# Fitting a nanobody to a bacterial anti-sigma factor antagonist

The surface this nanobody covers is a patchwork of helices and loops on a bacterial anti-sigma factor antagonist, where hydrophobic side chains lie among polar and acidic ones.

Target sequence: MRPIVRVEGNVGTMMLIGQFDFNLHKDFRQASQELLDNAAVQEIRVDFDQVPFLDSSALGMLLLLKERAASQKKSMVLVNCHEAVLQVFEIACFNKMFTIRPAG

Starting nanobody: EVQLLESGGGEVQPGGSLRLSCAASGFTFSSAAMSWYRQAPGKQREWVSTIFRGGKTLYAESVKGRFTISRDNAKNTLYLQMSSLRAEDTAVYYCAKFNLLFSSDSSENFSWGQGTLVTVKP

Predicted complex (target, then binder):
């Protein structure tokens, strides 16, 4: 399922839908570029509310977006993460590299 | 020694209903996120639904409003209530438990049942 991109003020949100693995790579890259190209966006939020789990290829995609965002002085936040996603992030030590907000 | 055993599959007419069950053992069921996947002939296995330990549910867009995932922690059983079935729902349905491994092959991050066949007649 293609991510949904929404911009409100200086915050651009990418809503991921379903399994976040390598099969999402093209659509994730396209959504990332849309947010990076928007000069009004200062904070990129990746929304995991509809993501049941992710794998190590997804971690690489997030790290790449972080590098691209940092080169443009944009911040990045991972939001609405459920228990399986949070567990993967903890194993990968993502809490040391990203601001992570659990789901609800 | 995680064991997942699906049942409840069968043949139905379009618009019909089925209830799938998955009997689980070998882990603390009430603490696990549990999922249903399906695989149609010649297609990749696709995610259908997940229920988290706290009871929150997620659904693939193709089944939202027609399928309901639930769990009975006292019986260590995962359910999928399917209604308004369509020909495109024909598949082998798999029960899955997330294993806290992380591999680039996401199927290796789950324990899988053997599956139960659902056939929706044309």
């Amino acid at each position: 399922m293609r991510p949904i991109v929404r911009v409100e003020g200086n915050v651009g949100t990418m809503m991921l839908i379903g399994q976040f693995d390598f099969n999402l790579h093209k659509d994730f890259r396209q959504a990332s570029q849309e947010l990076l190209d928007n000069a009004a966006v200062q904070e990129i939020r990746v929304d995991f509310d509809q993501v049941p789990f992710l794998d190590s290829s997804a971690l690489g995609m997030l790290l790449l977006l972080k590098e691209r965002a940092a080169s443009q002085k944009k911040s990045m936040v991972l939001v609405n993460c459920h228990e399986a996603v949070l567990q993967v992030f903890e194993i990968a030590c993502f809490n040391k590299m990203f601001t992570i907000r659990p789901a609800g | 020694e995680v064991q997942l055993l699906e049942s409840g599959g069968g043949e139905v007419q379009p618009g019909g209903s089925l209830r799938l069950s998955c009997a689980a053992s070998g882990f603390t069921f009430s603490s696990a996120a549990m999922s249903w996947y399906r695989q149609a002939p010649g297609k990749q296995r696709e995610w259908v639904s997940t229920i988290f330990r706290g009871g929150k549910t997620l659904y693939a867009e193709s089944v939202k409003g027609r399928f309901t995932i639930s769990r009975d922690n006292a019986k260590n059983t995962l359910y999928l209530q399917m209604s308004s079935l369509r020909a495109e729902d024909t598949a082998v349905y798999y029960c899955a438990k997330f294993n806290l491994l992380f591999s680039s092959d996401s199927s290796e991050n789950f324990s899988w049942g053997q599956g139960t066949l659902v056939t929706v007649k044309p």

All structures and binding changes here come from computation, and none from laboratory measurement. Residues are numbered sequentially along each chain, without an antibody scheme. Each variant makes swaps in the reference, the best design so far, mostly within the nanobody's binding loops CDR2 and CDR3.

## CDR2, CDR3 and the target's helices

In CDR3, Leu100 rests against the target's Gln87 and Ile91, and Phe110 against the target's Phe53. What happens when L100M and F110Y are made together?

The variant underperforms the starting design in silico by a wide margin, with no reliable placement on the target. A more flexible chain or an added hydroxyl may suit these contacts poorly, but the two effects cannot be separated.

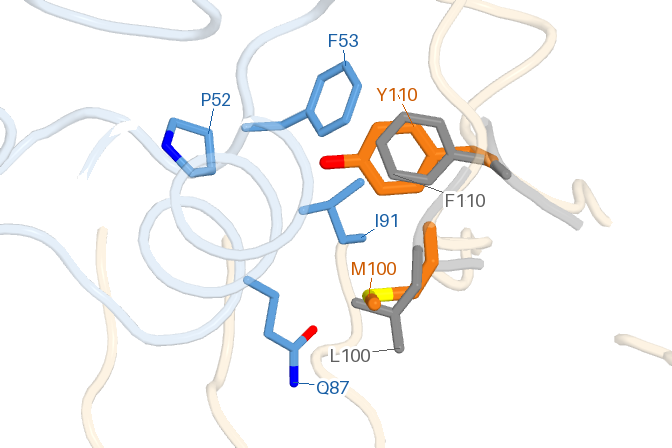
L100M and F110Y near Pro52, Phe53, Gln87 and Ile91, with old side chains gray, new ones orange and target residues blue. Dashes in these pictures mark polar contacts in a single prediction; the description keeps to bonds found in a majority of the models.

Arg53 in CDR2 lies against the target's Glu83 and hydrogen-bonds to it through the backbone, while the backbone of Ser104 in CDR3 bonds to the target's Ser56. How do R53T and S104I fare?

Predicted binding is much weaker, and the new contacts are uncertain. Both new side chains branch close to the backbone and might disturb those bonds. R53T also removes a positive charge beside an acid.

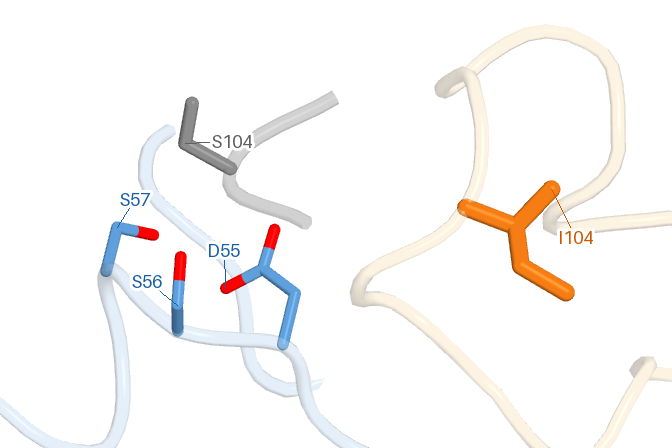
S104I, laid onto the reference pose, beside target Asp55, Ser56 and Ser57.

What about L58T with F102M? Leu58 in CDR2 touches the target's Gln50 and Pro52, and Phe102 in CDR3 covers the target's helical residues Leu59, Val88 and Ile91.

This pair underperforms heavily in silico and yields no dependable complex. Shortening the leucine or giving up the aromatic ring plausibly costs hydrophobic contact.

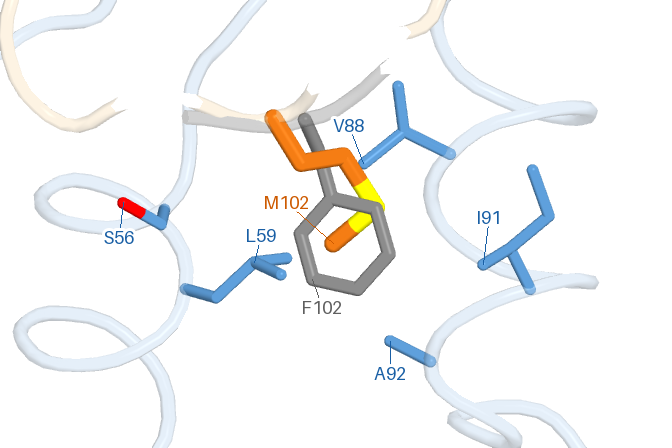
F102M among target Ser56, Leu59, Val88, Ile91 and Ala92.

The binder's Phe52 leans on the target's His82 and Glu83, and its Ser103 grazes the target's Asp55 and Ser56. With an acid near each, what do the lysines of F52K and S103K do?

The variant is predicted to bind far more weakly, and its orientation is unresolved. Exposed charge pairs often gain little in water, perhaps too little here to repay the loss of a ring.

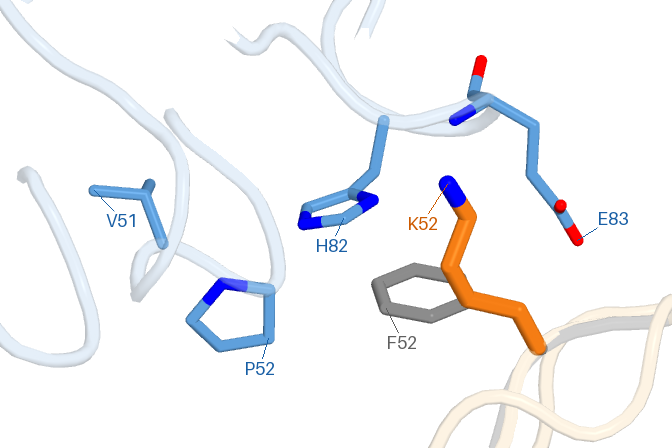
F52K, overlaid on the reference pose, with target Pro52, His82 and Glu83.

In CDR3, Ser106 hydrogen-bonds to the target's Gln19 and touches its Asp55, which the binder's Asn109 just reaches. What follows from S106D and N109G?

Computed binding falls steeply, leaving no trustworthy arrangement to inspect. The new aspartate may repel the target's Asp55, or the glycine may loosen the loop.

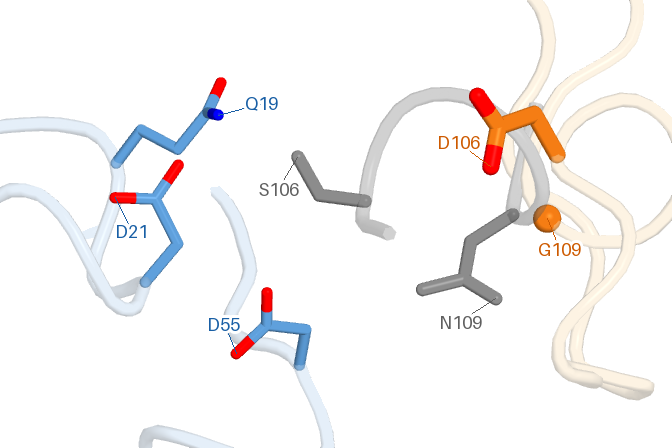
S106D and N109G, overlaid on the reference pose, near target Gln19, Asp21 and Asp55.

The binder's Leu58 meets the target's Gln50 and Pro52, while Phe98 in CDR3 sits on the target's Ala84 and Val88. How does the interface respond to L58H and F98I?

The variant greatly underperforms in silico, so the starting design is still the reference. Without a clear binding geometry, poorer packing by the polar histidine or the smaller isoleucine is only a guess.

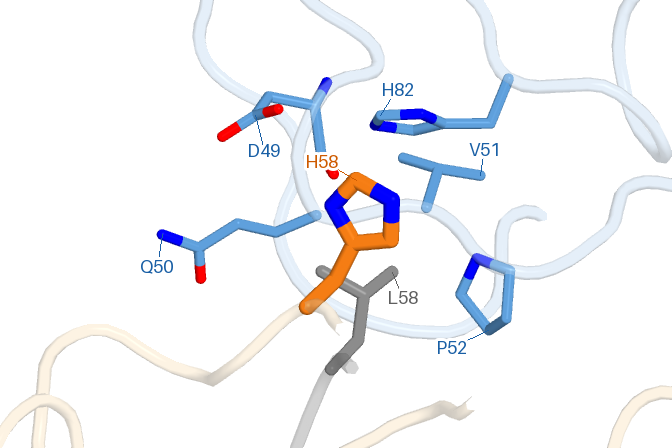
L58H beside target Gln50, Pro52 and His82.

Two CDR3 residues share the target's helical face: Leu100 on Gln87 and Ile91, and Phe102 on Leu59, Val88 and Ile91. What comes of L100P with F102Y?

The variant outperforms the starting design in silico and becomes the reference. Pro100 keeps the contact with Gln87, Tyr102 lies against the target's Ser56 and Leu59, and the binder's Ser103 gains backbone hydrogen bonds to that same Ser56. Proline may shape the loop for this pairing, while tyrosine preserves a ring at a partly polar site. Neither swap can be credited alone.

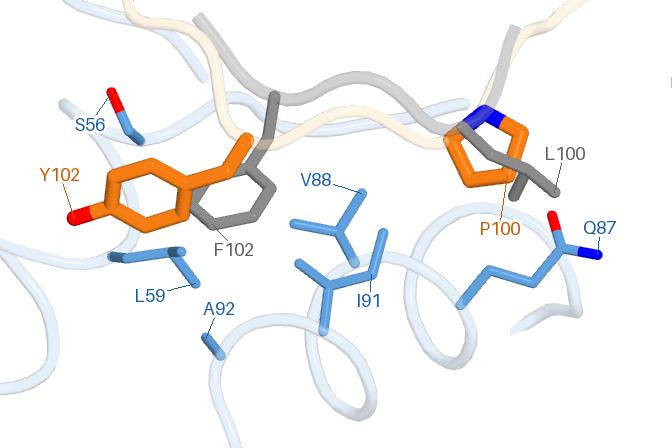
F102Y and L100P with target Ser56, Leu59, Gln87 and Ile91.

## Around the target's Pro52 and Phe53 loop

The binder's Pro100 now touches the target's Gln87, and its Phe110 still meets the target's Phe53. Where do P100S and F110Y lead?

They lead to much weaker predicted binding and no settled complex. Serine may relax a useful bend in the loop. F110Y has now appeared in two losing pairs, which casts suspicion on its hydroxyl without isolating it.

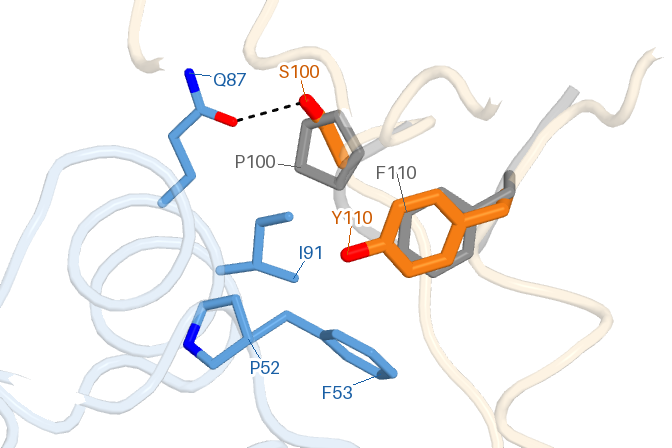
P100S and F110Y near target Pro52, Phe53, Gln87 and Ile91.

In this reference, the binder's Phe52 contacts the target's Pro52, His82 and Glu83. Its Ser106 hydrogen-bonds to the target's Asp21 and touches Phe53. What is the effect of F52Y with S106L?

The variant is predicted to bind more tightly, and both swaps are carried forward. Tyr52 stays against His82 and Glu83 and adds a hydrogen bond to the backbone of the target's Pro52. Leu106 spreads over the target's Gln19, Phe53 and Asp55. The gain may come from anchoring the ring, from covering more nonpolar surface with leucine, or from both.

Neighbouring contacts shift too. The binder's Ser35 and Thr50 now reach the target's Phe53, and its Tyr102 reaches Ala92, while Thr50 leaves the target's Pro52 and Leu58 leaves the target's Gln50.

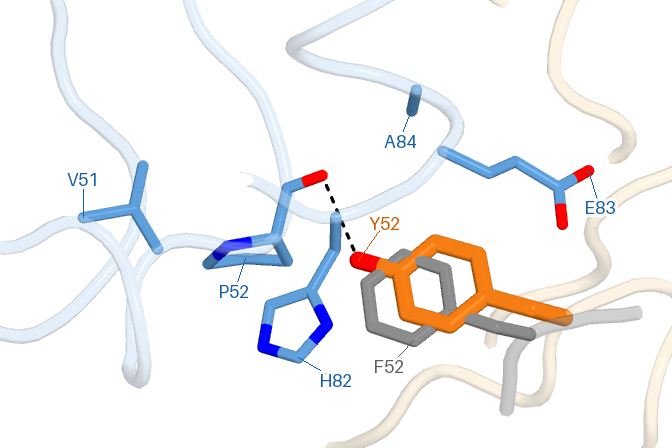
F52Y with target Pro52, His82, Glu83 and Ala84.

With the binder's Pro100 on the target's Gln87, and its Leu106 across the target's Gln19, Phe53 and Asp55, what happens under P100T and L106P?

In silico the variant underperforms sharply and cannot be placed with confidence. Removing one proline and adding another probably reshapes CDR3, and proline lacks leucine's reach.

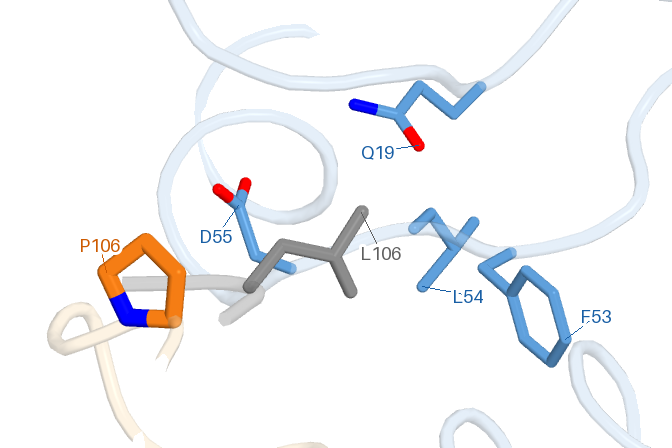
L106P, laid onto the reference pose, near target Gln19, Phe53, Leu54 and Asp55.

Phe29 in CDR1 has no consistent contact with the target, and Ser104 in CDR3 now only brushes the target's Asp55 and Ser56. What do F29V and S104P bring?

This variant outperforms the reference in silico and replaces it. Val29 still has no lasting contact, and Pro104 only skims the target's Asp55, Ser56 and Ser57. Elsewhere, framework Gln44 gains a hydrogen bond to the target's Asn23. The contacts at the swapped sites do not explain the gain, though a stiffer CDR3 is one possibility.

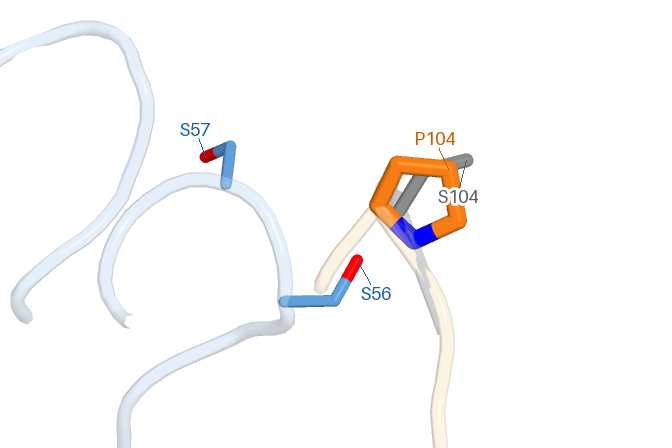
S104P beside target Ser56 and Ser57.

## The polar contacts at His82, Glu83 and Ser56

In CDR2, Lys56 lightly touches the target's His82, Ala103 and Gly104, while Leu58 now rests on the target's Gln50, Pro52 and His82. How does the pair K56L and L58N compare?

It is predicted to bind much more weakly, with no well-defined position on the target. A leucine at the fringe probably cannot make up for one lost from a closer contact, although losing the lysine's charge may also matter.

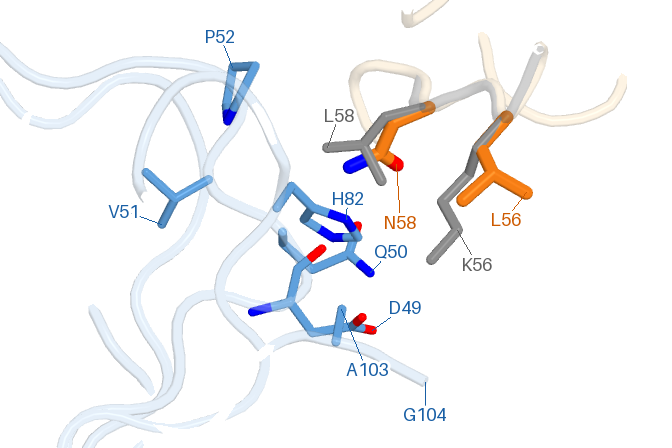
L58N and K56L, overlaid on the reference pose, with target Gln50, Pro52, His82, Ala103 and Gly104.

The binder's Arg53 now forms a salt bridge with the target's Glu83, alongside its packing and backbone hydrogen bond. Its Ser103 bonds through the backbone to the target's Ser56. What do R53S and S103N change?

The variant underperforms by a large margin in silico, and its contacts cannot be read reliably. Serine cannot keep the salt bridge, a likely cost, and asparagine may fit poorly where the two backbones meet.

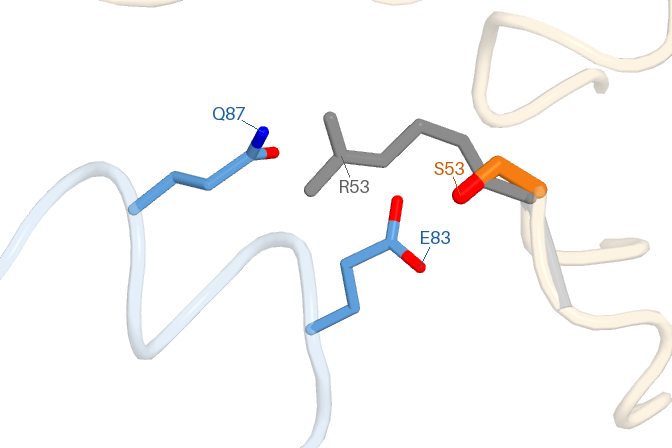
R53S, laid onto the reference pose, near target Glu83 and Gln87.

Ala33 in CDR1 sits just within reach of the target's Phe53 and Glu83. What if A33E accompanies S103T, at the CDR3 serine that pairs with the target's Ser56?

Modelled binding is far weaker, and no convincing complex emerges. Glutamate could repel Glu83 or crowd Phe53, while threonine's extra methyl could upset the backbone pairing.

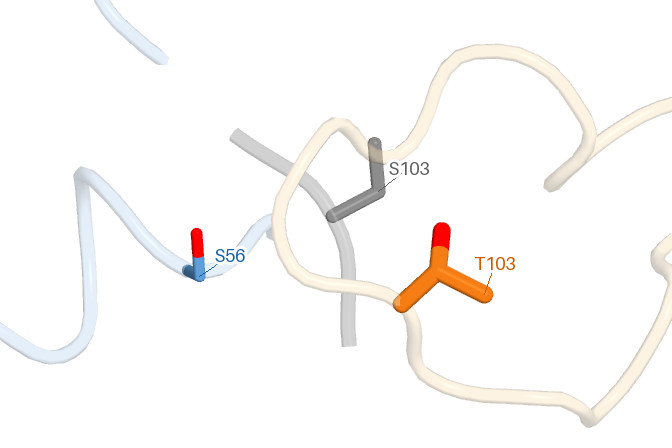
S103T, overlaid on the reference pose, beside target Ser56.

## Packing on either side of the target's Phe53

The binder's Leu106 now covers the target's Gln19, Asp21, Phe53, Leu54 and Asp55, with a backbone hydrogen bond to Asp55. Its Pro100 remains on the target's Gln87. How much difference do P100S and L106I make?

The variant is predicted to bind far more weakly. Ile106 touches the same residues but lacks the backbone bond, and Ser100 has no persistent contact. The binder also loses the bond from Gln44 to the target's Asn23 and a backbone bond from Ser103 to the target's Ser56. This suggests that the loop shifts, through the loss of proline, the branching of isoleucine, or both.

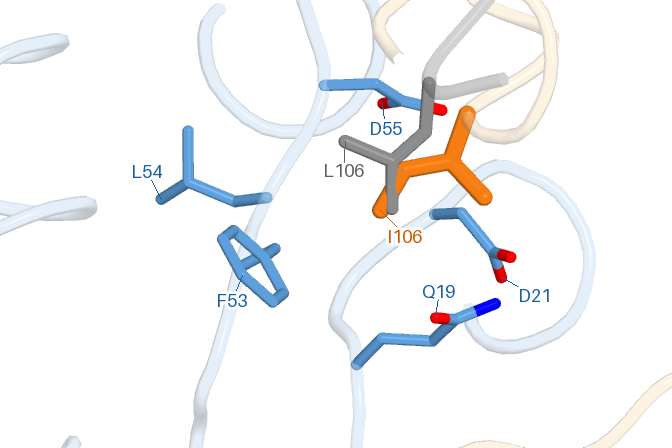
L106I with target Gln19, Asp21, Phe53, Leu54 and Asp55.

The binder's Leu58 lies on the target's Gln50, Pro52 and His82, and its Phe98 on the target's Phe53 and Ala84. What happens with histidine at both, L58H and F98H?

The pair strongly underperforms in silico, with no credible bound arrangement, and the reference stands. Histidine offers a ring but may be too polar for one or both sites.

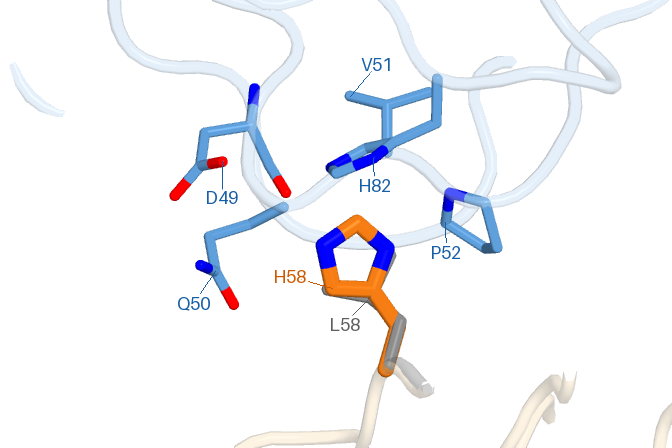
L58H, laid onto the reference pose, near target Gln50, Pro52 and His82.

## The whole interface

The best design carries F29V, F52Y, L100P, F102Y, S104P and S106L. It is predicted to bind far more tightly than the starting nanobody, and its interface is modelled with confidence.

Its sequence: EVQLLESGGGEVQPGGSLRLSCAASGFTVSSAAMSWYRQAPGKQREWVSTIYRGGKTLYAESVKGRFTISRDNAKNTLYLQMSSLRAEDTAVYYCAKFNPLYSPDLSENFSWGQGTLVTVKP

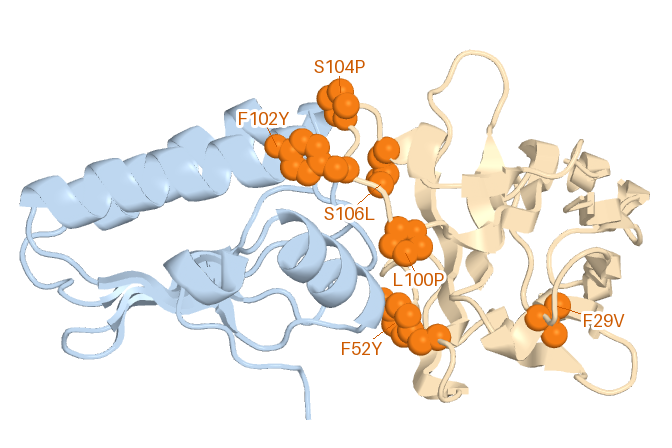
The whole final complex, with the target pale blue, the binder pale orange and side chains that differ from the start as orange spheres.

What does this target want from a binder? The predictions favor surrounding its Phe53 with hydrophobic side chains, here Trp47, Phe98, Leu106 and Phe110, helped by the small Ser35 and Thr50. In CDR2 they favor tyrosine at 52 to pack and hydrogen-bond, arginine at 53 opposite the target's Glu83, and leucine at 58 over the target's Pro52.

In CDR3 they favor tyrosine at 102 on the helical face, with prolines at 100 and 104 flanking a small Ser103 whose backbone pairs with the target's Ser56. Framework Tyr37, Gln44 and Lys64 add hydrogen bonds to the target's Gln19, Asn23 and Gln50, respectively.

The predictions disfavor polar replacements for the binder's Leu58 or Pro100, loss of the rings at 52 and 102, the tested departures from Phe98 and Phe110, larger residues at 103, and new acids beside the target's acids. Even isoleucine at 106 deserves caution. Since every swap comes paired with another, each preference is an inference from combinations.